Q: The target is a DUF6841 domain-containing protein from Nocardia terpenica: MVNKTMAKPGVRGKVDIGPTIPRFVSIADEVSDWYTRYSQVFIDEVTCAEPNPESLLDYYAIPMWMVTPARTLVADEPQKMFDVINEEFRRMLATGYASAHDEDRVVRVLDERSVIIEATWVRYDRAGEEIERNRSQSTVVRTDKGWRIAIMSNVELD

The starting design is a 69-residue minibinder: SEEDYEFGREFLERNADKLTPEQQDEILALLEAFRAEVRASPPTDEARRAHFRIFLRIMILAQDFIAQN

Co-folded model of the target and the binder:
């Protein structure tokens, strides 16, 4: 008998590349692939035996803005961004988190240095039961170090 | 930090029935060593990052024990 398969990281289903100037289609693909790598690293760092959560700092811009209905949080230095990651990891561990993926990914290129990605993250426990679902919109910007998330905003689900 | 230690102790208490006595003892010993390391360390960003890595290893091990049982 095959064991129940845990959800794998990365996008599930079709990625919707919104209305995009034709010369920017390769940028949409590039950033979508980058976002998949980001989600793989994020998930691995909260589930592997030898975590190195500092590696996630490479995926965020400094400063980074997080905007929710309740507040605006600004991580304006690497240690503050690390503290934000730590808080999210603690919250995920409290729920019995084991795996995740994103779905309903929409990619919208603003210009060659700025891309919006909107996606729903779905998280599962070790029994394979869905424990959490949230949708976010991220502004991903090109820097001389590569693509980085600069703004993350909550998107209300029904 | 001391908050991480408190989180770990509450987690252990809440989930004790999902762990063998040997697993509980191991997690508790790791948490106590972690608390001692936090208290002995300077209040620097480098120390805080190292402490969180240790804390995360402990919590992942505890989750893995629960999954084994």
């Amino acid at each position: 008998m095959v064991n129940k398969t845990m959800a794998k990281p990365g996008v599930r289903g079709k990625v919707d590349i919104g209305p995009t100037i034709p010369r920017f289609v390769s940028i949409a693909d590039e950033v979508s692939d980058w976002y998949t790598r980001y989600s793989q690293v994020f998930i691995d760092e909260v589930t592997c035996a030898e975590p190195n959560p500092e590696s996630l700092l490479d995926y965020y811009a400094i400063p980074m803005w997080m905007v929710t209905p309740a507040r605006t949080l600004v991580a304006d230095e690497p240690q503050k961004m690390f503290d934000v990651i730590n808080e999210e990891f603690r919250r995920m561990l409290a729920t019995g988190y084991a795996s995740a993926h994103d779905e309903d990914r929409v990619v919208r290129v603003l210009d060659e240095r700025s891309v919006i990605i909107e996606a729903t993250w779905v998280r599962y426990d070790r029994a394979g039961e869905e424990i959490e679902r949230n949708r976010s919109q991220s502004t991903v910007v090109r820097t001389d170090k590569g693509w980085r998330i600069a703004i993350m905003s909550n998107v209300e689900l029904d | 930090s001391e908050e991480d230690y408190e989180f770990g102790r509450e987690f252990l208490e809440r989930n004790a029935d999902k762990l063998t006595p040997e697993q509980q003892d191991e997690i508790l010993a790791l948490l106590e060593a972690f608390r001692a390391e936090v208290r002995a360390s300077p209040p620097t960003d480098e120390a805080r990052r190292a402490h969180f890595r240790i804390f995360l290893r402990i919590m992942i091990l505890a989750q893995d024990f629960i999954a084994q049982n």

Where do they meet?

A: Mostly along the binder's third helix, with help from its first. Binder F52 and L56 cover a hydrophobic patch formed by target P51, P53, F82, F89 and L93. Around it, target E50, E54, D83, R90 and R126 offer salt bridges. All structures and outcomes here are computed predictions, with nothing measured in a laboratory.

Q: With that as the working design, what do R49V, L56T and R57E do?

A: The design ranks far lower, and has no reliable placement on the target. Binder R49 and R57 ordinarily pair with target E54 and E50, while L56 sits on the patch. Removing both positive charges and shrinking the leucine plausibly costs all these interactions.

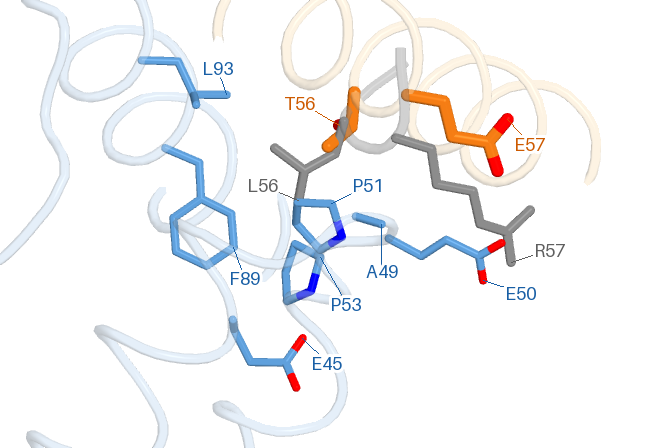
L56T and R57E are shown near target E50, P51 and F89, with old side chains gray, new ones orange and target residues blue. Each close-up shows one of several predicted models, with close polar atoms joined by dashes; the discussion ignores those that don't recur across predictions.

Q: What about D4Q, F7Q and I60Y?

A: It ranks much lower. Before the swaps, binder D4 pairs with target R90, F7 lies against target R90 and A94, and I60 rests on the target loop from V46 to P51. The new contacts are uncertain, but glutamine supplies neither a charge nor a ring.

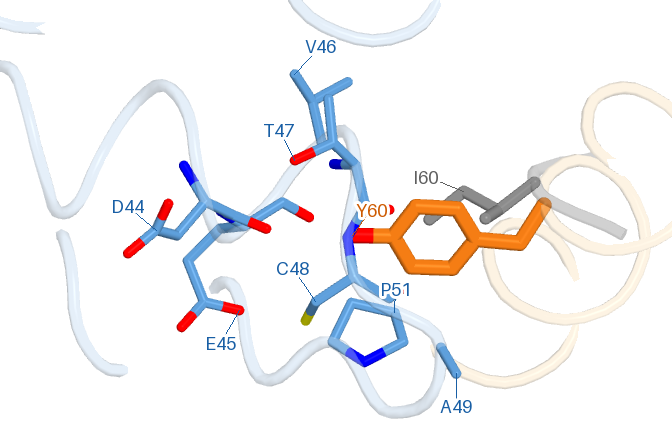
I60Y is overlaid on the earlier pose beside target V46, T47 and P51.

Q: And R48K, R49G and L56Y?

A: That design ranks lower, with its docking unresolved. Lysine keeps the charge that binder R48 offers target D83, but glycine cannot reach target E54 and tends to loosen helices. Tyrosine may also be too bulky for the leucine's place on the patch.

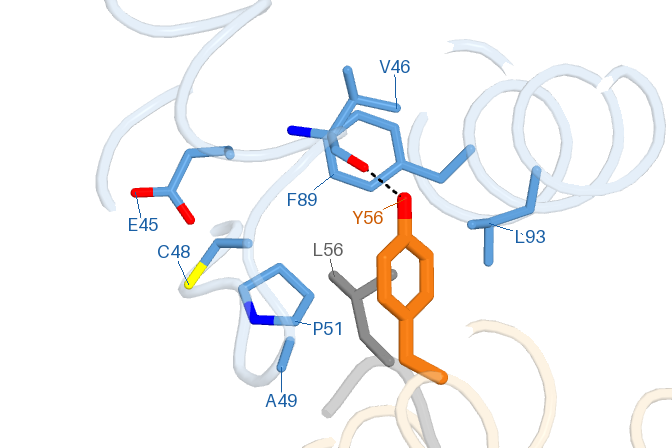
L56Y appears with target P51, F89 and L93.

Q: How does F7M with F52R fare?

A: It ranks far lower and finds no dependable pose. Binder F52 normally nestles among target P53, F82, N86 and F89, a mostly nonpolar setting where a charge is probably costly. Losing the binder's F7 ring beside target R90 may contribute too.

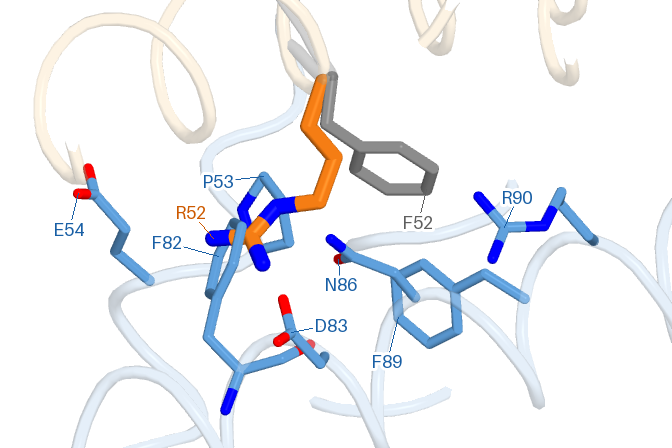
F52R is superimposed on the earlier pose near target P53, F82, N86 and F89.

Q: What happens with F52H and R57K?

A: This ranks far higher and becomes the working design. Histidine gives up the phenylalanine's contacts with target P53 and F89, but stays against F82 and N86 and adds a hydrogen bond to N86. Binder K57 touches target E50 without the arginine's salt bridge, and binder F11 now reaches target A94. A ring that can hydrogen-bond may suit the patch's polar edge, though neither swap is tested alone.

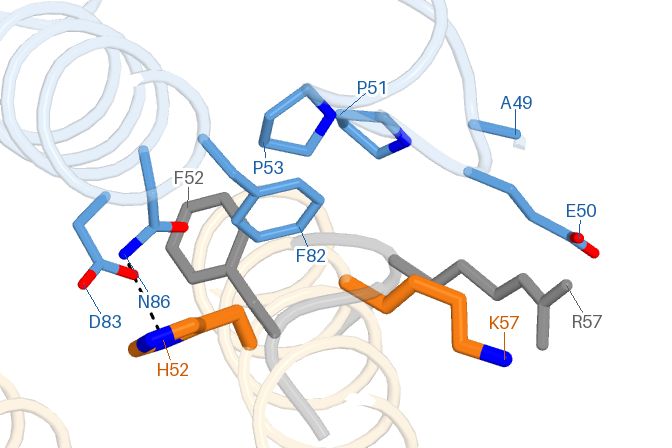
F52H and R57K are drawn with target E50, F82 and N86.

Q: From there, what do E13R, R49Y and H52F give?

A: A design that ranks much lower. Binder position 13 has no lasting target contact either way. Y49 trades the arginine's salt bridge to target E54 and hydrogen bond to Q79 for packing against target E54 and L57, still touching F82. Binder F52 regains target P53 and F89 but loses the N86 hydrogen bond. Those polar losses may matter, although salt bridges form elsewhere.

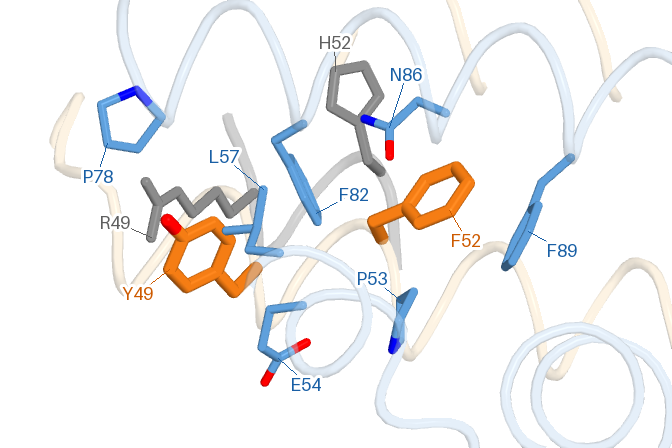
H52F and R49Y are seen among target E54, L57, F82 and N86.

Q: Suppose R49Y comes with I60N instead?

A: The pair ranks far lower. Binder Y49 again exchanges polar bonds for packing. Where I60 touches target P51 and L93, N60 hydrogen-bonds to target R126 and the backbone of V46 and T47. Binder L56 slips off target P51, but the contacts don't clearly explain so large a drop.

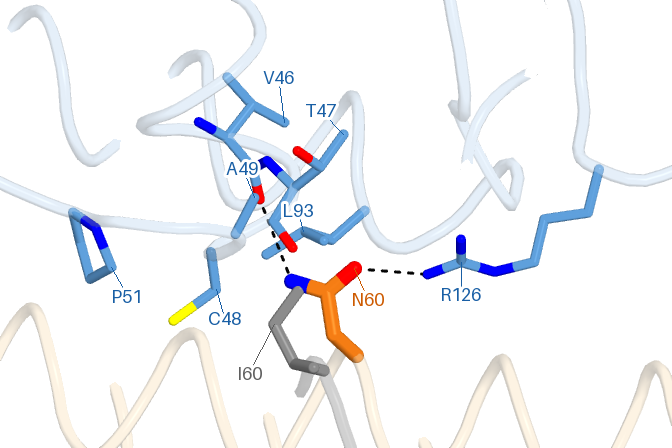
I60N is shown beside target V46, T47 and R126.

Q: What of F7L, F55Y and K57T?

A: Together they rank far lower, leaving no trustworthy interface to inspect. In the working design, binder F7 and F55 both lean on target R90, and K57 meets target E50. Aromatic rings suit arginine's flat end and long stem, so altering both may disturb that fit, while threonine lacks lysine's reach and charge.

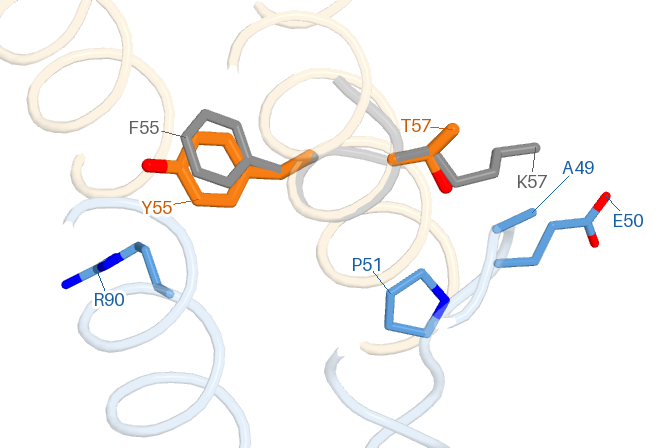
K57T and F55Y are laid over the earlier pose near target E50 and R90.

Q: And I60Y with A67V?

A: This also ranks much lower, and its placement is uncertain. Binder A67 only grazes target R126, whereas I60 fits against target P51 and L93. Both designs containing Y60 fall sharply, which suggests crowding at the target loop without isolating it.

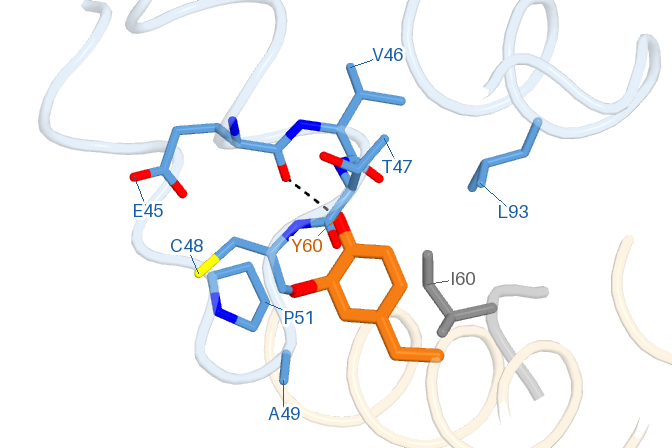
I60Y appears alongside target V46, T47, P51 and L93.

Q: How about F7Y and R53Q?

A: The result ranks far lower. Tyrosine adds a hydroxyl where binder F7 meets target R90 and A94, and glutamine removes a positive charge beside target N52, near the acidic E50 and E54. Either could hurt, but no convincing pose emerges to distinguish them.

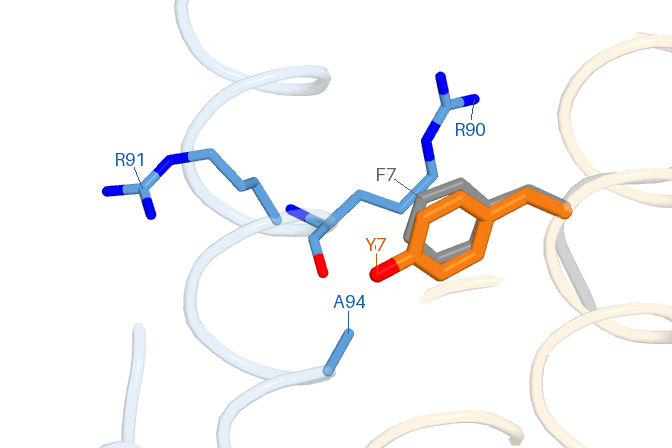
F7Y is placed on the earlier pose with target R90, R91 and A94.

Q: What comes of R53W, L56Q and D64Q?

A: They rank far below the working design. The swaps put a bulky ring by target N52, make the binder's central leucine polar, and remove the charge that pairs with target R126. With the new docking unclear, these remain possible causes only.

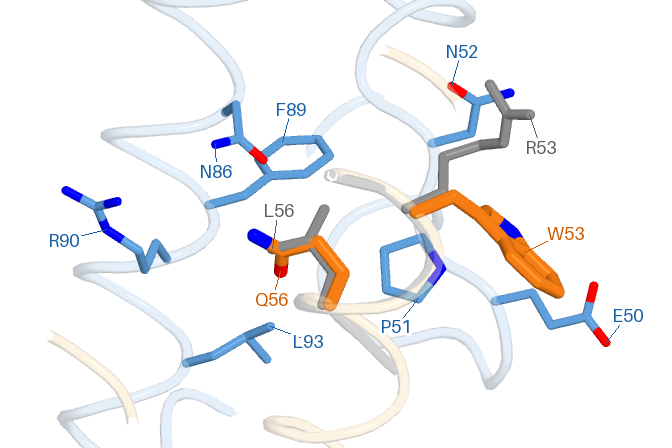
L56Q and R53W are overlaid on the earlier pose near target N52, F89 and L93.

Q: Where do R49A, I60R and Q63P land?

A: Much lower in the ranking, without a settled pose. Alanine cannot keep the salt bridge to target E54, and arginine brings a long, charged chain to the isoleucine's nonpolar spot. Binder Q63 normally hydrogen-bonds with target L93 and R126, and proline there probably distorts the helix.

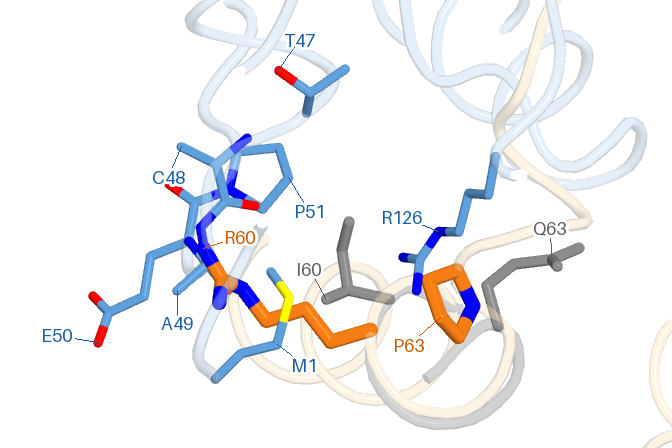
I60R and Q63P are set on the earlier pose beside target T47, P51 and R126.

Q: What about R14A with R49Y?

A: It ranks far lower. Binder position 14 makes no persistent target contact before or after. Y49 lies against target E54 and F82 without the arginine's polar bonds, and binder I60 loses target P51. That points toward the tyrosine, though R14A could affect the binder's own fold.

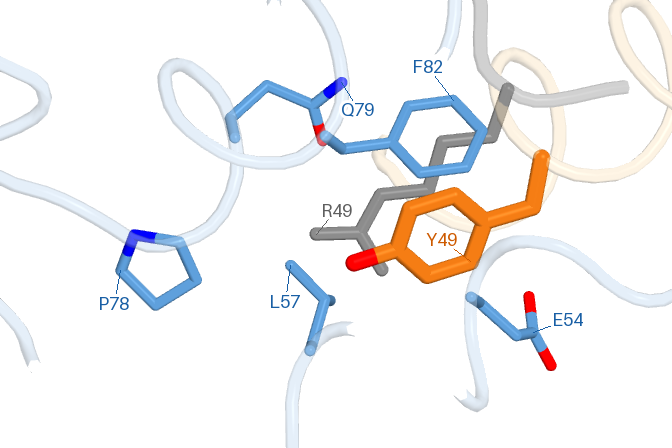
R49Y is drawn with target E54, Q79 and F82.

Q: And R49Y, H52F and I60N together?

A: This ranks higher and takes over as the working design. Binder Y49 loses the arginine's salt bridge but lies across target E54, L57, Q79 and F82, keeping a hydrogen bond to Q79. Binder F52 exchanges histidine's hydrogen bond for contact with target P53 and F89. N60 leaves target P51 and L93 to touch T47 and hydrogen-bond to the V46 backbone. Binder D45 and R48 also gain hydrogen bonds to target Q79, and binder D4 gains one to target N86.

The swaps seem to depend on each other. Only H52F separates this from the much lower R49Y and I60N design, so phenylalanine is favored in this setting. It may seat the helix so that Y49 can bond to target Q79, although the earlier design with Y49 and F52 but no N60 lacks that bond.

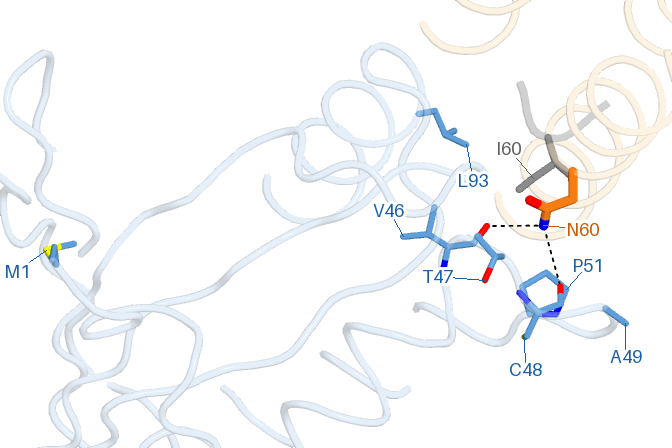
I60N is shown with target V46, T47 and P51.

Q: On that background, what do R48Y and L56D do?

A: They send the design far lower in rank, with no credible docking. Binder R48 otherwise bonds to target Q79 and D83, and L56 covers target P51, P53 and F89. Tyrosine forfeits the salt bridge, and burying aspartate on that nonpolar surface is likely unfavorable.

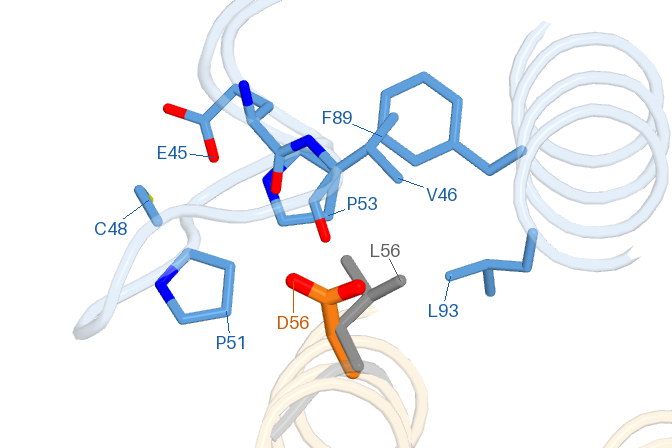
L56D is superimposed on the earlier pose near target P51, P53 and F89.

Q: How do E3K and Y49E compare?

A: The design ranks much lower. Binder E3 pairs with target R90 in the working design, and Y49 rests against target E54. Each swap would put like charges together, so repulsion is a reasonable guess, though the new contacts are unreliable.

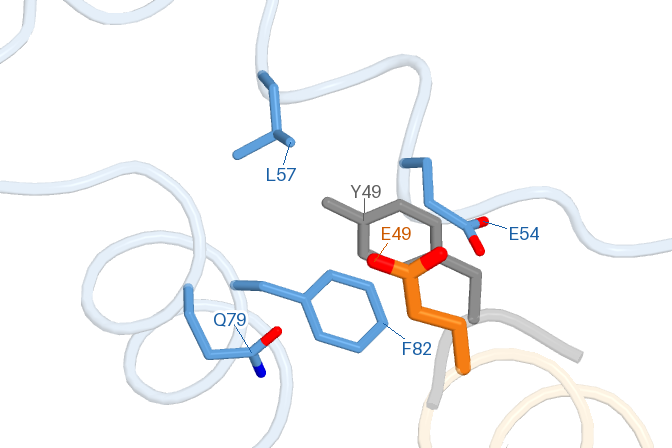
Y49E appears near target E54, L57, Q79 and F82.

Q: What about E3A, F11Y and R48E?

A: That combination ranks far lower. Binder A3 loses the salt bridge to target R90, while position 11 only brushes target L93 with either ring. E48 just skims target Q79 and F82, without the arginine's bonds to Q79 and D83. Binder D45 and Y49 lose their hydrogen bonds to target Q79 too, suggesting that this polar cluster works as a unit.

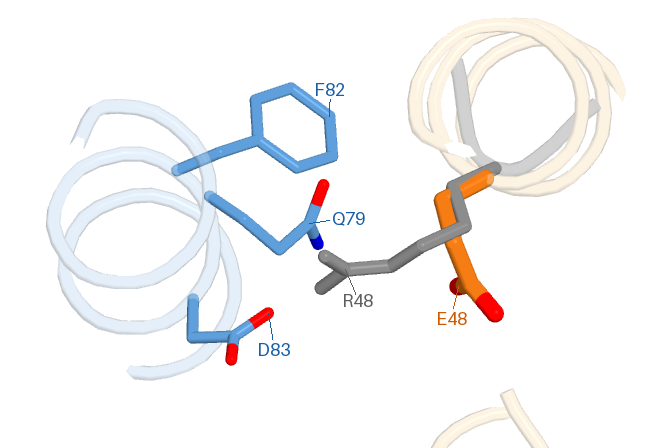
R48E is seen with target Q79, F82 and D83.

Q: And F55I, K57Q and D64G?

A: It ranks much lower, and the binder docks differently. These positions give up target R90, E50 and R126, respectively. Binder I55 and G64 make only glancing contact with target V67 and L110, and Q57 has no consistent partner. The original side chains may jointly hold the binder's orientation.

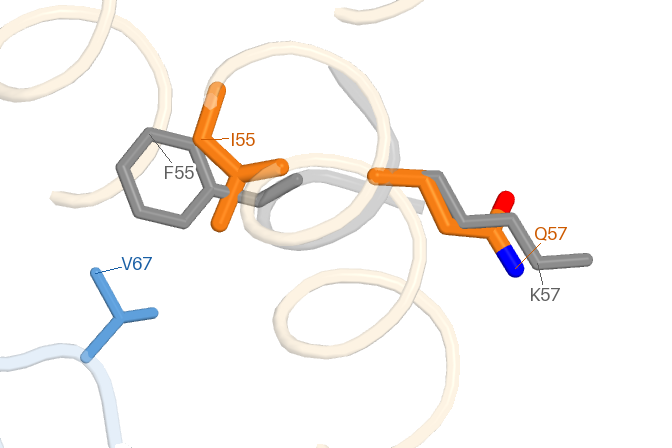
K57Q and F55I are shown with target V67, with the old binder laid onto the new pose.

Q: Which design is best overall?

A: The one made by R49Y, H52F and I60N, which ranks far higher than the start. Since position 52 returns to phenylalanine, its net swaps are R49Y, R57K and I60N.

Its sequence is: SEEDYEFGREFLERNADKLTPEQQDEILALLEAFRAEVRASPPTDEARYAHFRIFLKIMNLAQDFIAQN

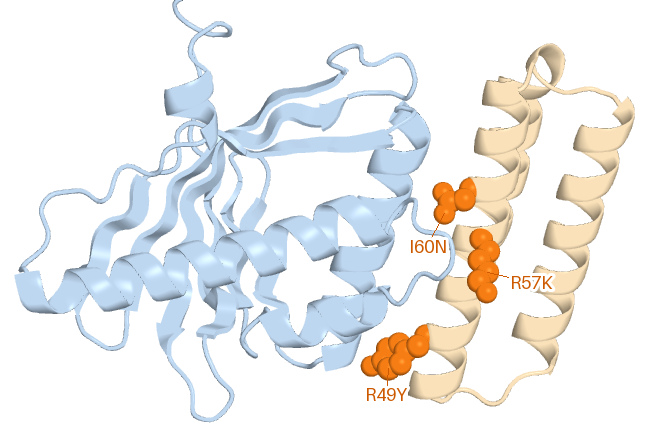
The whole final complex has the target in pale blue and the binder in pale orange, with side chains that differ from the start as orange spheres.

Q: What does this target want from a binder?

A: The predictions favor a hydrophobic center, with binder F52 and L56 on the target's prolines and phenylalanines, and the rings of F7 and F55 against target R90. Histidine can also serve at 52, alongside R49, K57 and I60. Around that center they favor complementary charges: binder E3 and D4 for target R90, D64 for target R126, and R48, R53 and K57 for target D83, E54 and E50.

Binder Y49, bonding to target Q79, and the small polar N60, bonding to the target's loop backbone, are favored together with F52, while partial combinations rank far lower. The predictions argue against charge at binder 52 or 56, polar replacements for L56, bulky residues at 60, acids at 48 or 49, and proline or glycine in the third helix. Every design changes several residues, so those single-position warnings remain inferences.